User: A phenylalanine sits at the end of a helix, near the C-terminus of my target, a PCRF domain-containing protein from a Chloroflexota bacterium. How does this nanobody meet it?

Target: MTNLNADDQSPEKHPSGDKAQVERYQQLVLEYEKLAAEIDGLLMRNDGGTEEMSDEDYRRYRKLADQRDEVHNQLRHLESILFDDN

Starting nanobody: QVQLQESGGGLVQPGGSLRLSCAASGTSLRNYAMGWYRQAPGKERELVASIGIAGIIKYAESVEGRFTISRDNVKNTLYLQMNSLKPEDTAMYYCRDLISNSWGQGTQVTVSS

Co-folded model of the target and the binder:
């Protein structure tokens, strides 16, 4: 099926979609790195692990880890799209 | 602007190993999402392995367990270690930087008795 969204003199207007997806990918990477740094800081204050954490620190660790996992899933999805779109 | 050059291909017997290299110039690989692709004669180019900026690694199912992607930020080089090679791995192998959509010129891998 051909593209039926042809009004007037539109060449293909889709190249900016790839650039926008790359920019979104870069934004997600920055968020992932921020979350990873916050988790690393929390681990360093607790002897490098979770076994020595107070209940408060452990609750914060779990919140940060859940957020990082969500961003990680979004990164995996977007990377799959971008690497397959050549 | 990123420039990519693959090397390390060659002729090898089934079961053998090769390590492919992709040297990058123009910027550091630490901040790249990069992948290895291959194209056999008469087939479409396929993703073999990728490593994202956050370090997320993915392999094609046909090579998982046999191939390992890695990068060396000091040498600014992406690697593909290929073990237990099979005739169906015969292809031209390319590296790609996702952000710039730059491709290398390729290195030939031939697995034959």
């Amino acid at each position: 099926m051909t593209n039926l969204n042809a009004d007037d003199q539109s060449p293909e207007k889709h190249p900016s979609g790839d650039k926008a997806q790359v920019e979104r990918y870069q934004q997600l990477v920055l968020e992932y790195e921020k979350l990873a740094a916050e988790i690393d800081g929390l681990l360093m204050r607790n002897d490098g692990g979770t076994e020595e954490m107070s209940d408060e620190d452990y609750r914060r660790y779990r919140k940060l880890a859940d957020q990082r996992d969500e961003v990680h899933n979004q990164l995996r999805h977007l990377e799959s799209i971008l690497f397959d779109d050549n | 602007q990123v420039q990519l050059q693959e090397s390390g291909g060659g002729l090898v017997q089934p079961g053998g190993s090769l390590r492919l290299s992709c040297a990058a110039s123009g910027t550091s690989l630490r901040n790249y999402a990069m992948g290895w692709y291959r194209q056999a004669p008469g087939k479409e180019r396929e993703l073999v392995a990728s490593i994202g900026i956050a370090g997320i690694i993915k392999y094609a199912e046909s090579v998982e367990g046999r191939f390992t992607i890695s990068r060396d930020n000091v040498k600014n080089t992406l690697y593909l270690q290929m073990n237990s090679l099979k005739p169906e791995d015969t292809a031209m192998y390319y590296c790609r930087d996702l952000i710039s959509n730059s491709w290398g010129q390729g290195t030939q891998v031939t697995v034959s008795s």

Advisor: Every structure and effect here comes from computer prediction, with nothing measured. Numbering runs sequentially along each chain, without an antibody scheme. The phenylalanine, target Phe83, lies against binder Ala33, Tyr37, Leu47, Ser50 and Leu98. Nearby, the binder's CDR loops reach target helices around Tyr25 and Arg76. Each variant is compared with the incumbent, the best design so far.

User: Binder Ile56 in CDR2 touches target His72 and Arg76, and Ile99 in CDR3 touches target Val22, Tyr25 and Gln26. Is p.Ile56Arg/p.Ile99Leu worth synthesizing for tighter binding?

Advisor: No, it is predicted to bind worse. No reliable pose emerges, so the contacts cannot say which change is responsible.

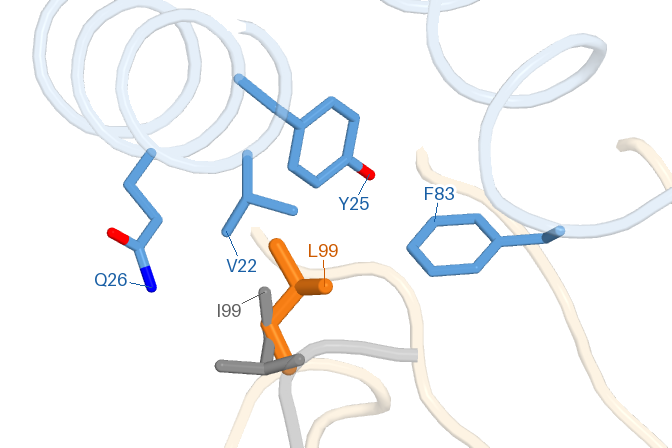
The p.Ile99Leu change beside target Val22, Tyr25 and Gln26, with the old side chain gray, the new one orange and target residues blue. Only one of the repeated predictions is pictured each time, with dashes for its possible hydrogen bonds; the text counts only contacts that most of the models share.

User: Could p.Ile56Arg alone, in that spot by target His72 and Arg76, give a tighter hold?

Advisor: No, the predicted hold stays similar, so the start remains the incumbent. The arginine lies near the like charge of target Arg76, perhaps offset by new contacts elsewhere, such as binder Leu98 with target Glu79. This suggests the previous loss involves Leu99.

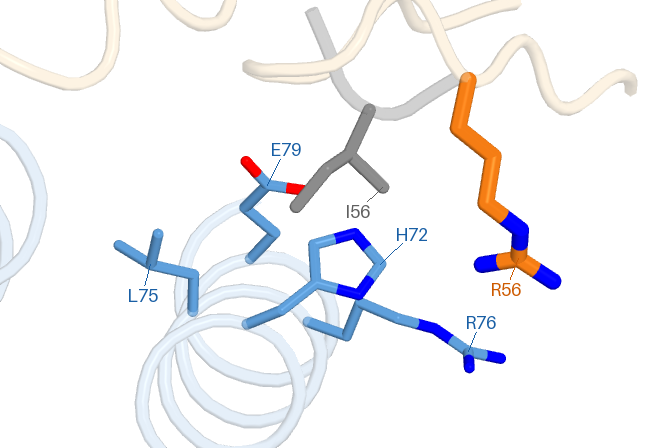
The p.Ile56Arg change near target His72 and Arg76.

User: Binder Leu98 in CDR3 rests on target Leu82 and Phe83. How does p.Leu98Phe compare with the incumbent?

Advisor: It is predicted to bind worse, with no dependable pose. A rigid ring may not fit where the leucine does.

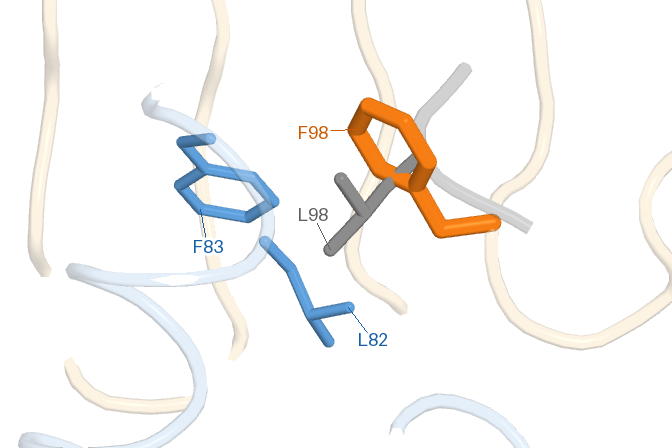
The p.Leu98Phe change beside target Leu82 and Phe83.

User: Binder Ala33 in CDR1 touches target Tyr25 and Phe83, while Lys58 in CDR2 hydrogen-bonds to target Ser80. Does p.Ala33Pro/p.Lys58Thr make a weaker or stronger binder?

Advisor: A weaker one, in the prediction, and its placement is uncertain. Proline restricts the backbone and threonine lacks lysine's reach, so either could matter.

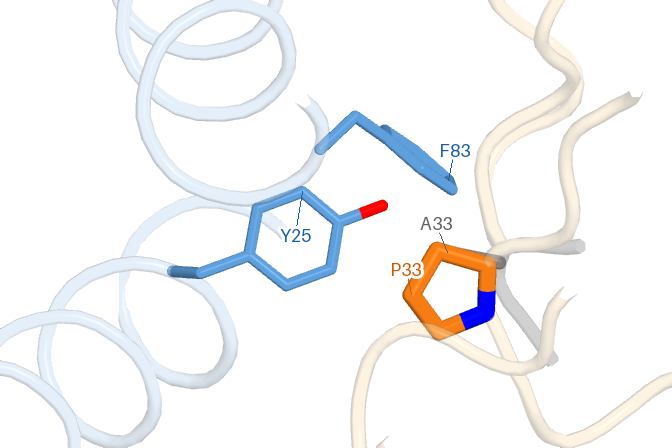
The p.Ala33Pro change beside target Tyr25 and Phe83.

User: Binder Ser50 in CDR2 lies against target Phe83. After p.Ser50Ile, is binding more or less avid?

Advisor: Less avid, the model suggests, and it finds no convincing pose. Isoleucine suits an aromatic neighbor chemically, but probably crowds the space Phe83 occupies.

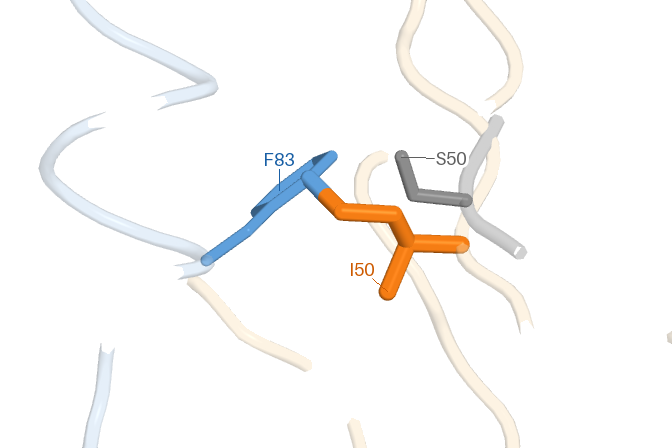
The p.Ser50Ile change beside target Phe83.

User: Binder Ala33 touches target Tyr25 and Phe83, and Ala54 in CDR2 touches target Tyr32. Is p.Ala33Thr/p.Ala54Met worth making?

Advisor: No, its predicted binding is worse, without a trustworthy pose. Both changes add bulk, and either might keep the loops from seating.

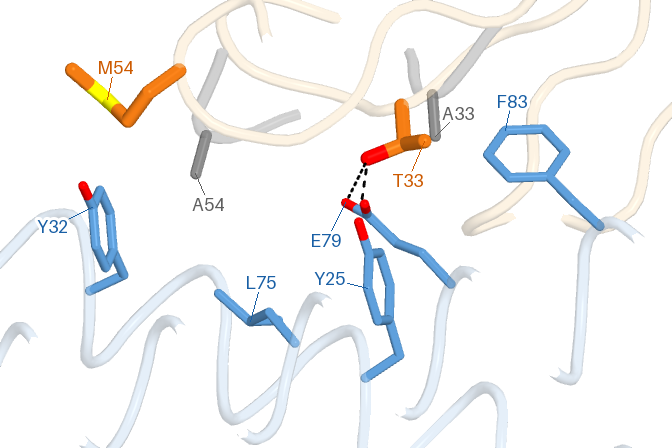
The p.Ala33Thr/p.Ala54Met changes near target Tyr25, Tyr32 and Phe83.

User: Binder Gly52 in CDR2 grazes target Tyr25 and Glu79. Arg96 in CDR3 hydrogen-bonds to the backbone of target Leu82 and touches Asn86. Could p.Gly52Lys/p.Arg96His tighten the hold?

Advisor: No, a looser hold is predicted, and the pose is unresolved. Lysine may lack room, or histidine may fall short of that backbone.

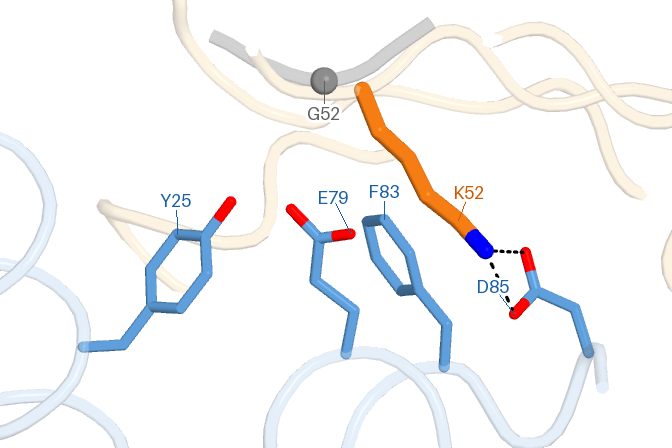
The p.Gly52Lys change near target Tyr25 and Glu79.

User: Binder Met34 in CDR1 only brushes target Phe83, and Ile99 touches target Val22, Tyr25 and Gln26. How does p.Met34Leu/p.Ile99Trp compare?

Advisor: It is predicted to bind better and becomes the incumbent. Trp99 lies across target Gln26, Val29 and Leu30, with its backbone hydrogen-bonded to Gln26, while Leu34 stays marginal. The broad ring covering a hydrophobic stretch of helix is the likelier cause, though this pair cannot establish that.

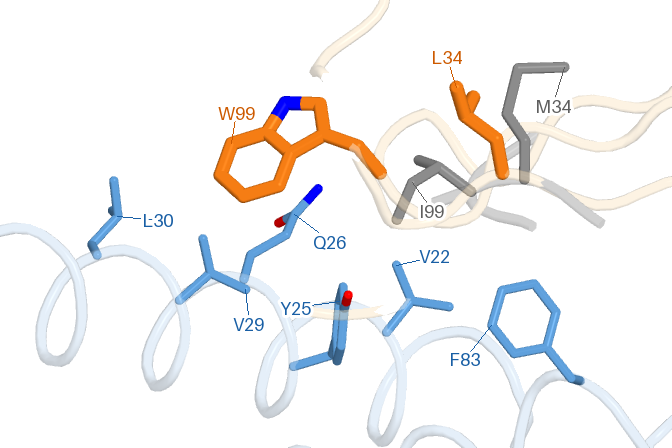
The p.Met34Leu/p.Ile99Trp changes with target Gln26, Val29, Leu30 and Phe83.

User: Binder Leu34 hardly reaches target Phe83. Does p.Leu34Glu weaken or strengthen binding?

Advisor: Predicted binding is about equivalent, so Leu34 stays. Glutamate hardly reaches Phe83 either, although neighboring contacts shift. This side chain usually points into a nanobody's core, so a charge could still harm folding.

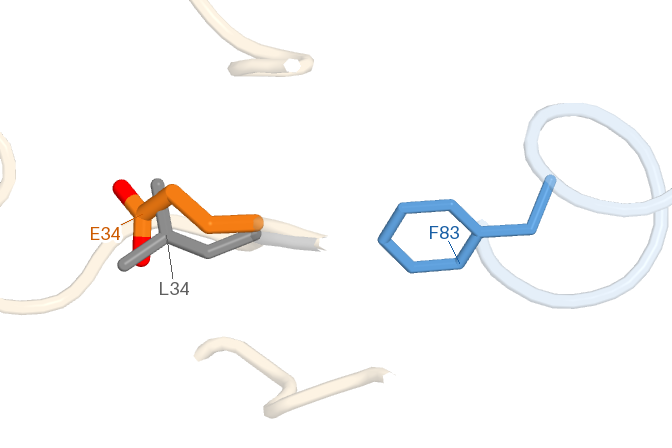
The p.Leu34Glu change near target Phe83, with the old binder laid onto the new pose.

User: Binder Ser28 in CDR1 has no lasting target contact. Ile53 in CDR2 now touches target Tyr32, Leu75 and Glu79, with its backbone hydrogen-bonded to Glu79. Is p.Ser28Ile/p.Ile53Val more or less avid?

Advisor: More avid, by the prediction, and both changes carry forward. Val53 keeps those contacts and adds target His72, while Ile28 makes no steady contact. The shorter side chain may nestle better between the helices, but an indirect effect of Ile28 remains possible.

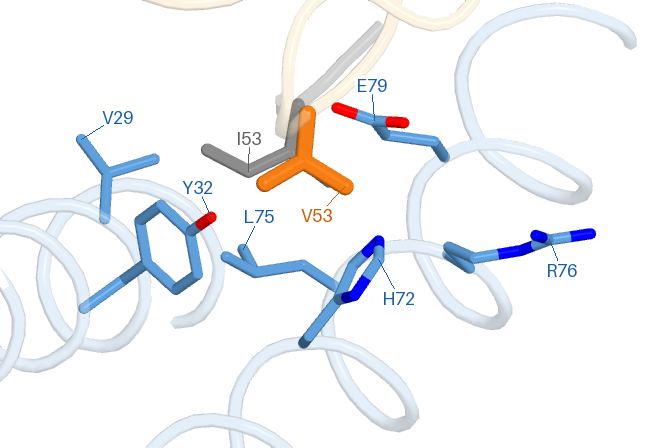
The p.Ile53Val change among target Tyr32, His72, Leu75 and Glu79.

User: Binder Arg30 in CDR1 touches target Val29 and forms a salt bridge with Glu33. Binder Leu98 touches target Tyr25, Leu82 and Phe83. Is p.Arg30Ile/p.Leu98Ile worth synthesizing?

Advisor: No, it is expected to bind worse. Ile30 loses touch with the target, Ile98 keeps the same partners, and binder Val53 loses packing against target Tyr32 and Glu79. The missing salt bridge is a plausible cause, as is isoleucine's different branching at 98.

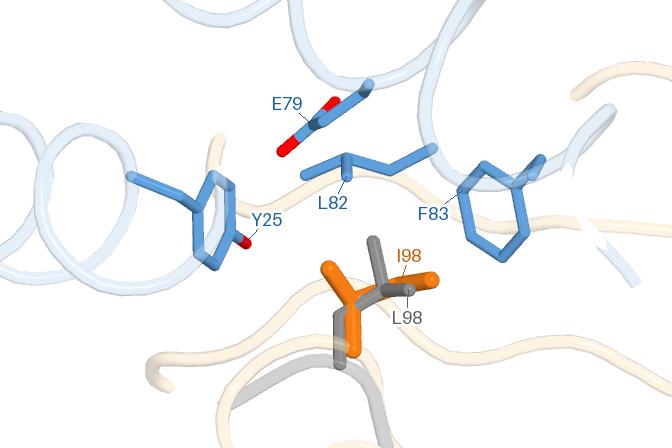
The p.Leu98Ile change beside target Tyr25, Leu82 and Phe83.

User: Binder Tyr32 in CDR1 touches target Val29 and hydrogen-bonds to Glu33. Could p.Tyr32Asp give a tighter hold?

Advisor: Yes, a tighter hold is predicted, making this the incumbent. Asp32 hydrogen-bonds to target Tyr25, as does the backbone of binder Ala33. Binder Asn31 gains packing on target Tyr32 and a hydrogen bond from its own backbone to target Glu33. The smaller residue seems to let CDR1 resettle, outweighing the loss of binder Arg30's salt bridge and Val29 contact.

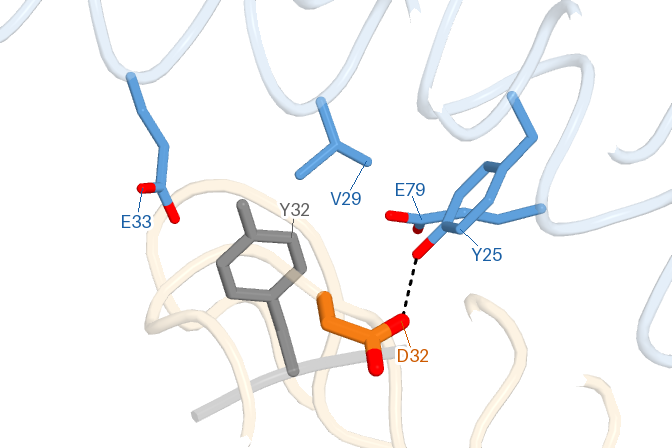
The p.Tyr32Asp change near target Tyr25, Val29 and Glu33.

User: Binder Asn31 has those contacts with target Tyr32 and Glu33, and Leu98 touches target Tyr25, Glu79, Leu82 and Phe83. How does p.Asn31Gln/p.Leu98Tyr compare?

Advisor: It is predicted to bind far worse, with no credible pose. Tyrosine echoes the earlier trouble with phenylalanine at 98, though the longer Gln31 may contribute.

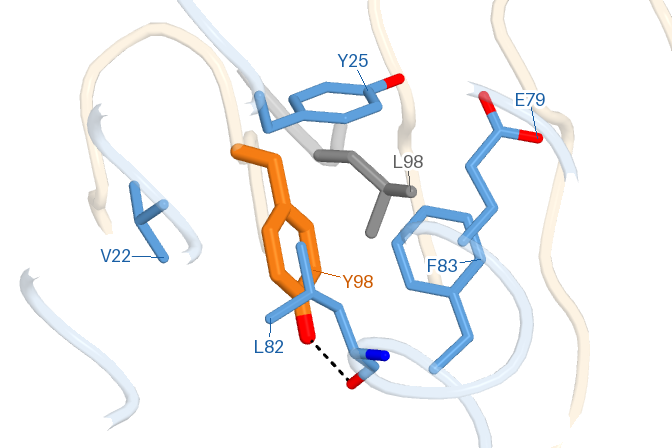
The p.Leu98Tyr change near target Tyr25, Glu79, Leu82 and Phe83.

User: Binder Trp99 covers target Gln26, Val29 and Leu30. Does p.Trp99Ser make a weaker or stronger binder?

Advisor: A much weaker one, as modelled. Serine touches only target Tyr25 and Gln26, the backbone bond to Gln26 disappears, and binder Asp32 loses its bond to Tyr25. This single change suggests the large ring both covers the helix and steadies nearby contacts.

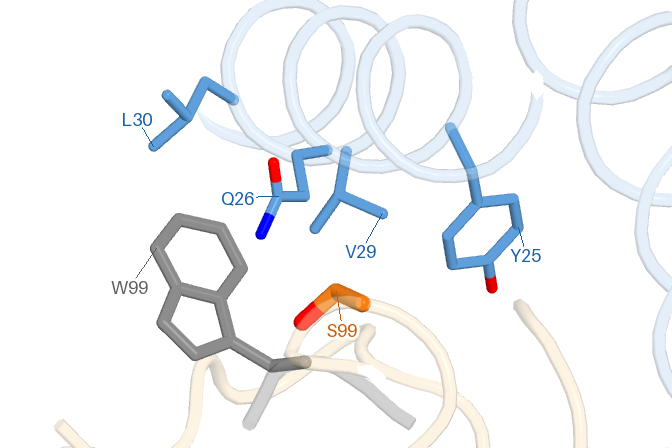
The p.Trp99Ser change beside target Tyr25, Gln26, Val29 and Leu30.

User: Binder Ala33 touches target Glu79 and Phe83, and Val53 touches target Tyr32, His72 and Leu75. Their backbones hydrogen-bond to target Tyr25 and Glu79, respectively. Is p.Ala33Phe/p.Val53Pro more or less avid?

Advisor: Far less avid, the prediction indicates, with no settled pose. Phenylalanine may overfill the space, and proline has no backbone NH to offer Glu79. Their shares cannot be separated.

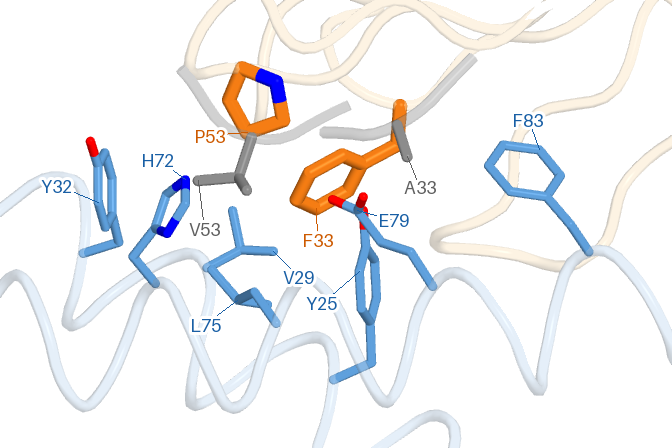
The p.Ala33Phe/p.Val53Pro changes near target Tyr25, Tyr32, Glu79 and Phe83, with the variant laid onto the earlier design's pose.

User: Binder Ser50 contacts target Phe83, and Gly52 skims target Glu79. Is p.Ser50Arg/p.Gly52Asn worth making?

Advisor: No, predicted binding is far worse. Arg50 still touches Phe83 and forms a salt bridge with Glu79, to which Asn52 also hydrogen-bonds. But binder Asn31 loses target Tyr32 and Glu33, and binder Val53 loses target His72. The added bulk may shift the loops at a cost the new bonds cannot repay.

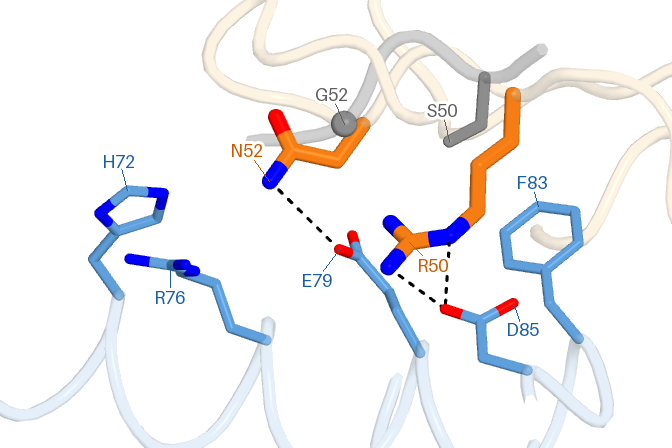
The p.Ser50Arg/p.Gly52Asn changes beside target Glu79 and Phe83.

User: Binder Arg96 hydrogen-bonds to the backbone of target Leu82. Could p.Arg96Trp tighten the hold?

Advisor: No, the predicted hold is much looser. Tryptophan lies against target Leu82, Phe83 and Asn86, but the backbone bond is gone, and binder Asn31 and Val53 lose the same contacts as in the previous variant. Arginine probably suits the exposed carbonyl at the helix end, which extra packing cannot satisfy.

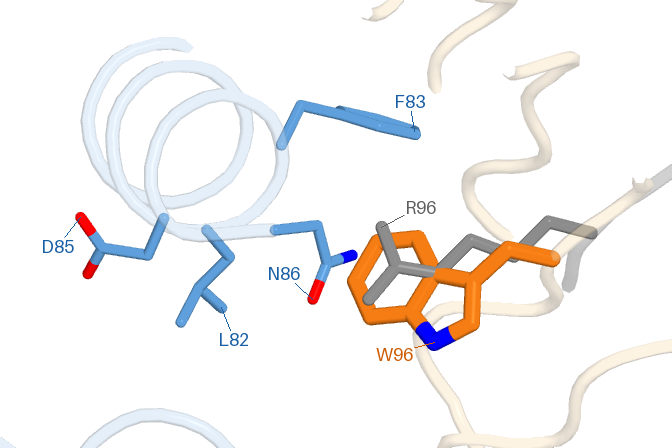
The p.Arg96Trp change beside target Leu82, Phe83 and Asn86.

User: Binder Ala33 sits among target Tyr25, Glu79 and Phe83, while Ala54 only grazes target Tyr32 and His72. How does p.Ala33Tyr/p.Ala54Ile compare?

Advisor: It is predicted to bind far worse and has no reliable pose. Crowding at 33 would fit every replacement tried there, but each comes with a second change.

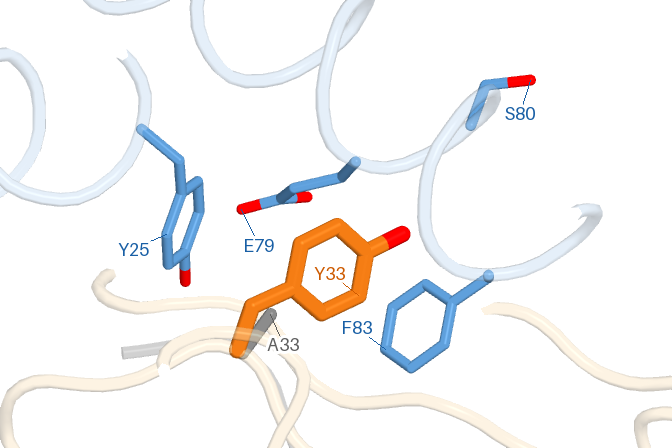
The p.Ala33Tyr change near target Tyr25, Glu79 and Phe83, with the variant laid onto the earlier design's pose.

User: Which design is best overall?

Advisor: The incumbent, carrying p.Ser28Ile/p.Tyr32Asp/p.Met34Leu/p.Ile53Val/p.Ile99Trp. It is predicted to bind far better than the start, with a confidently modelled interface.

Its sequence: QVQLQESGGGLVQPGGSLRLSCAASGTILRNDALGWYRQAPGKERELVASIGVAGIIKYAESVEGRFTISRDNVKNTLYLQMNSLKPEDTAMYYCRDLWSNSWGQGTQVTVSS

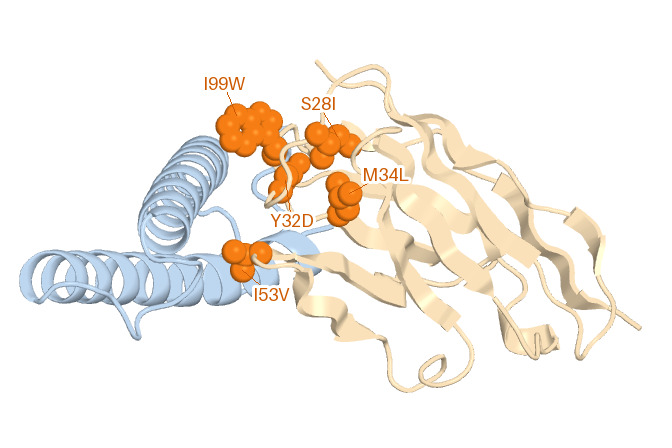
The whole final complex, with the target pale blue, the binder pale orange and side chains that differ from the start as orange spheres.

User: What does this target want from a binder?

Advisor: The predictions favor a snug pocket around target Phe83, formed by small binder residues at 33 and 50 together with Tyr37, Leu47 and Leu98. Beside it, they favor the long hydrogen-bond donor Arg96 reaching the backbone of target Leu82.

On the other helix, they favor a broad aromatic at binder 99 over target Gln26, Val29 and Leu30, and a short acceptor, aspartate, at binder 32 facing target Tyr25. A compact hydrophobic residue at binder 53 appears to suit target Tyr32, His72 and Leu75, with its backbone free to bond to Glu79. Binder positions 34 and 56 look more tolerant.

The predictions argue against rings at binder 98, serine at 99, added bulk at 50 and tryptophan in place of Arg96. Larger residues at 33, 52 and 54 and proline at 53 also look unfavorable, though that evidence comes only from paired changes.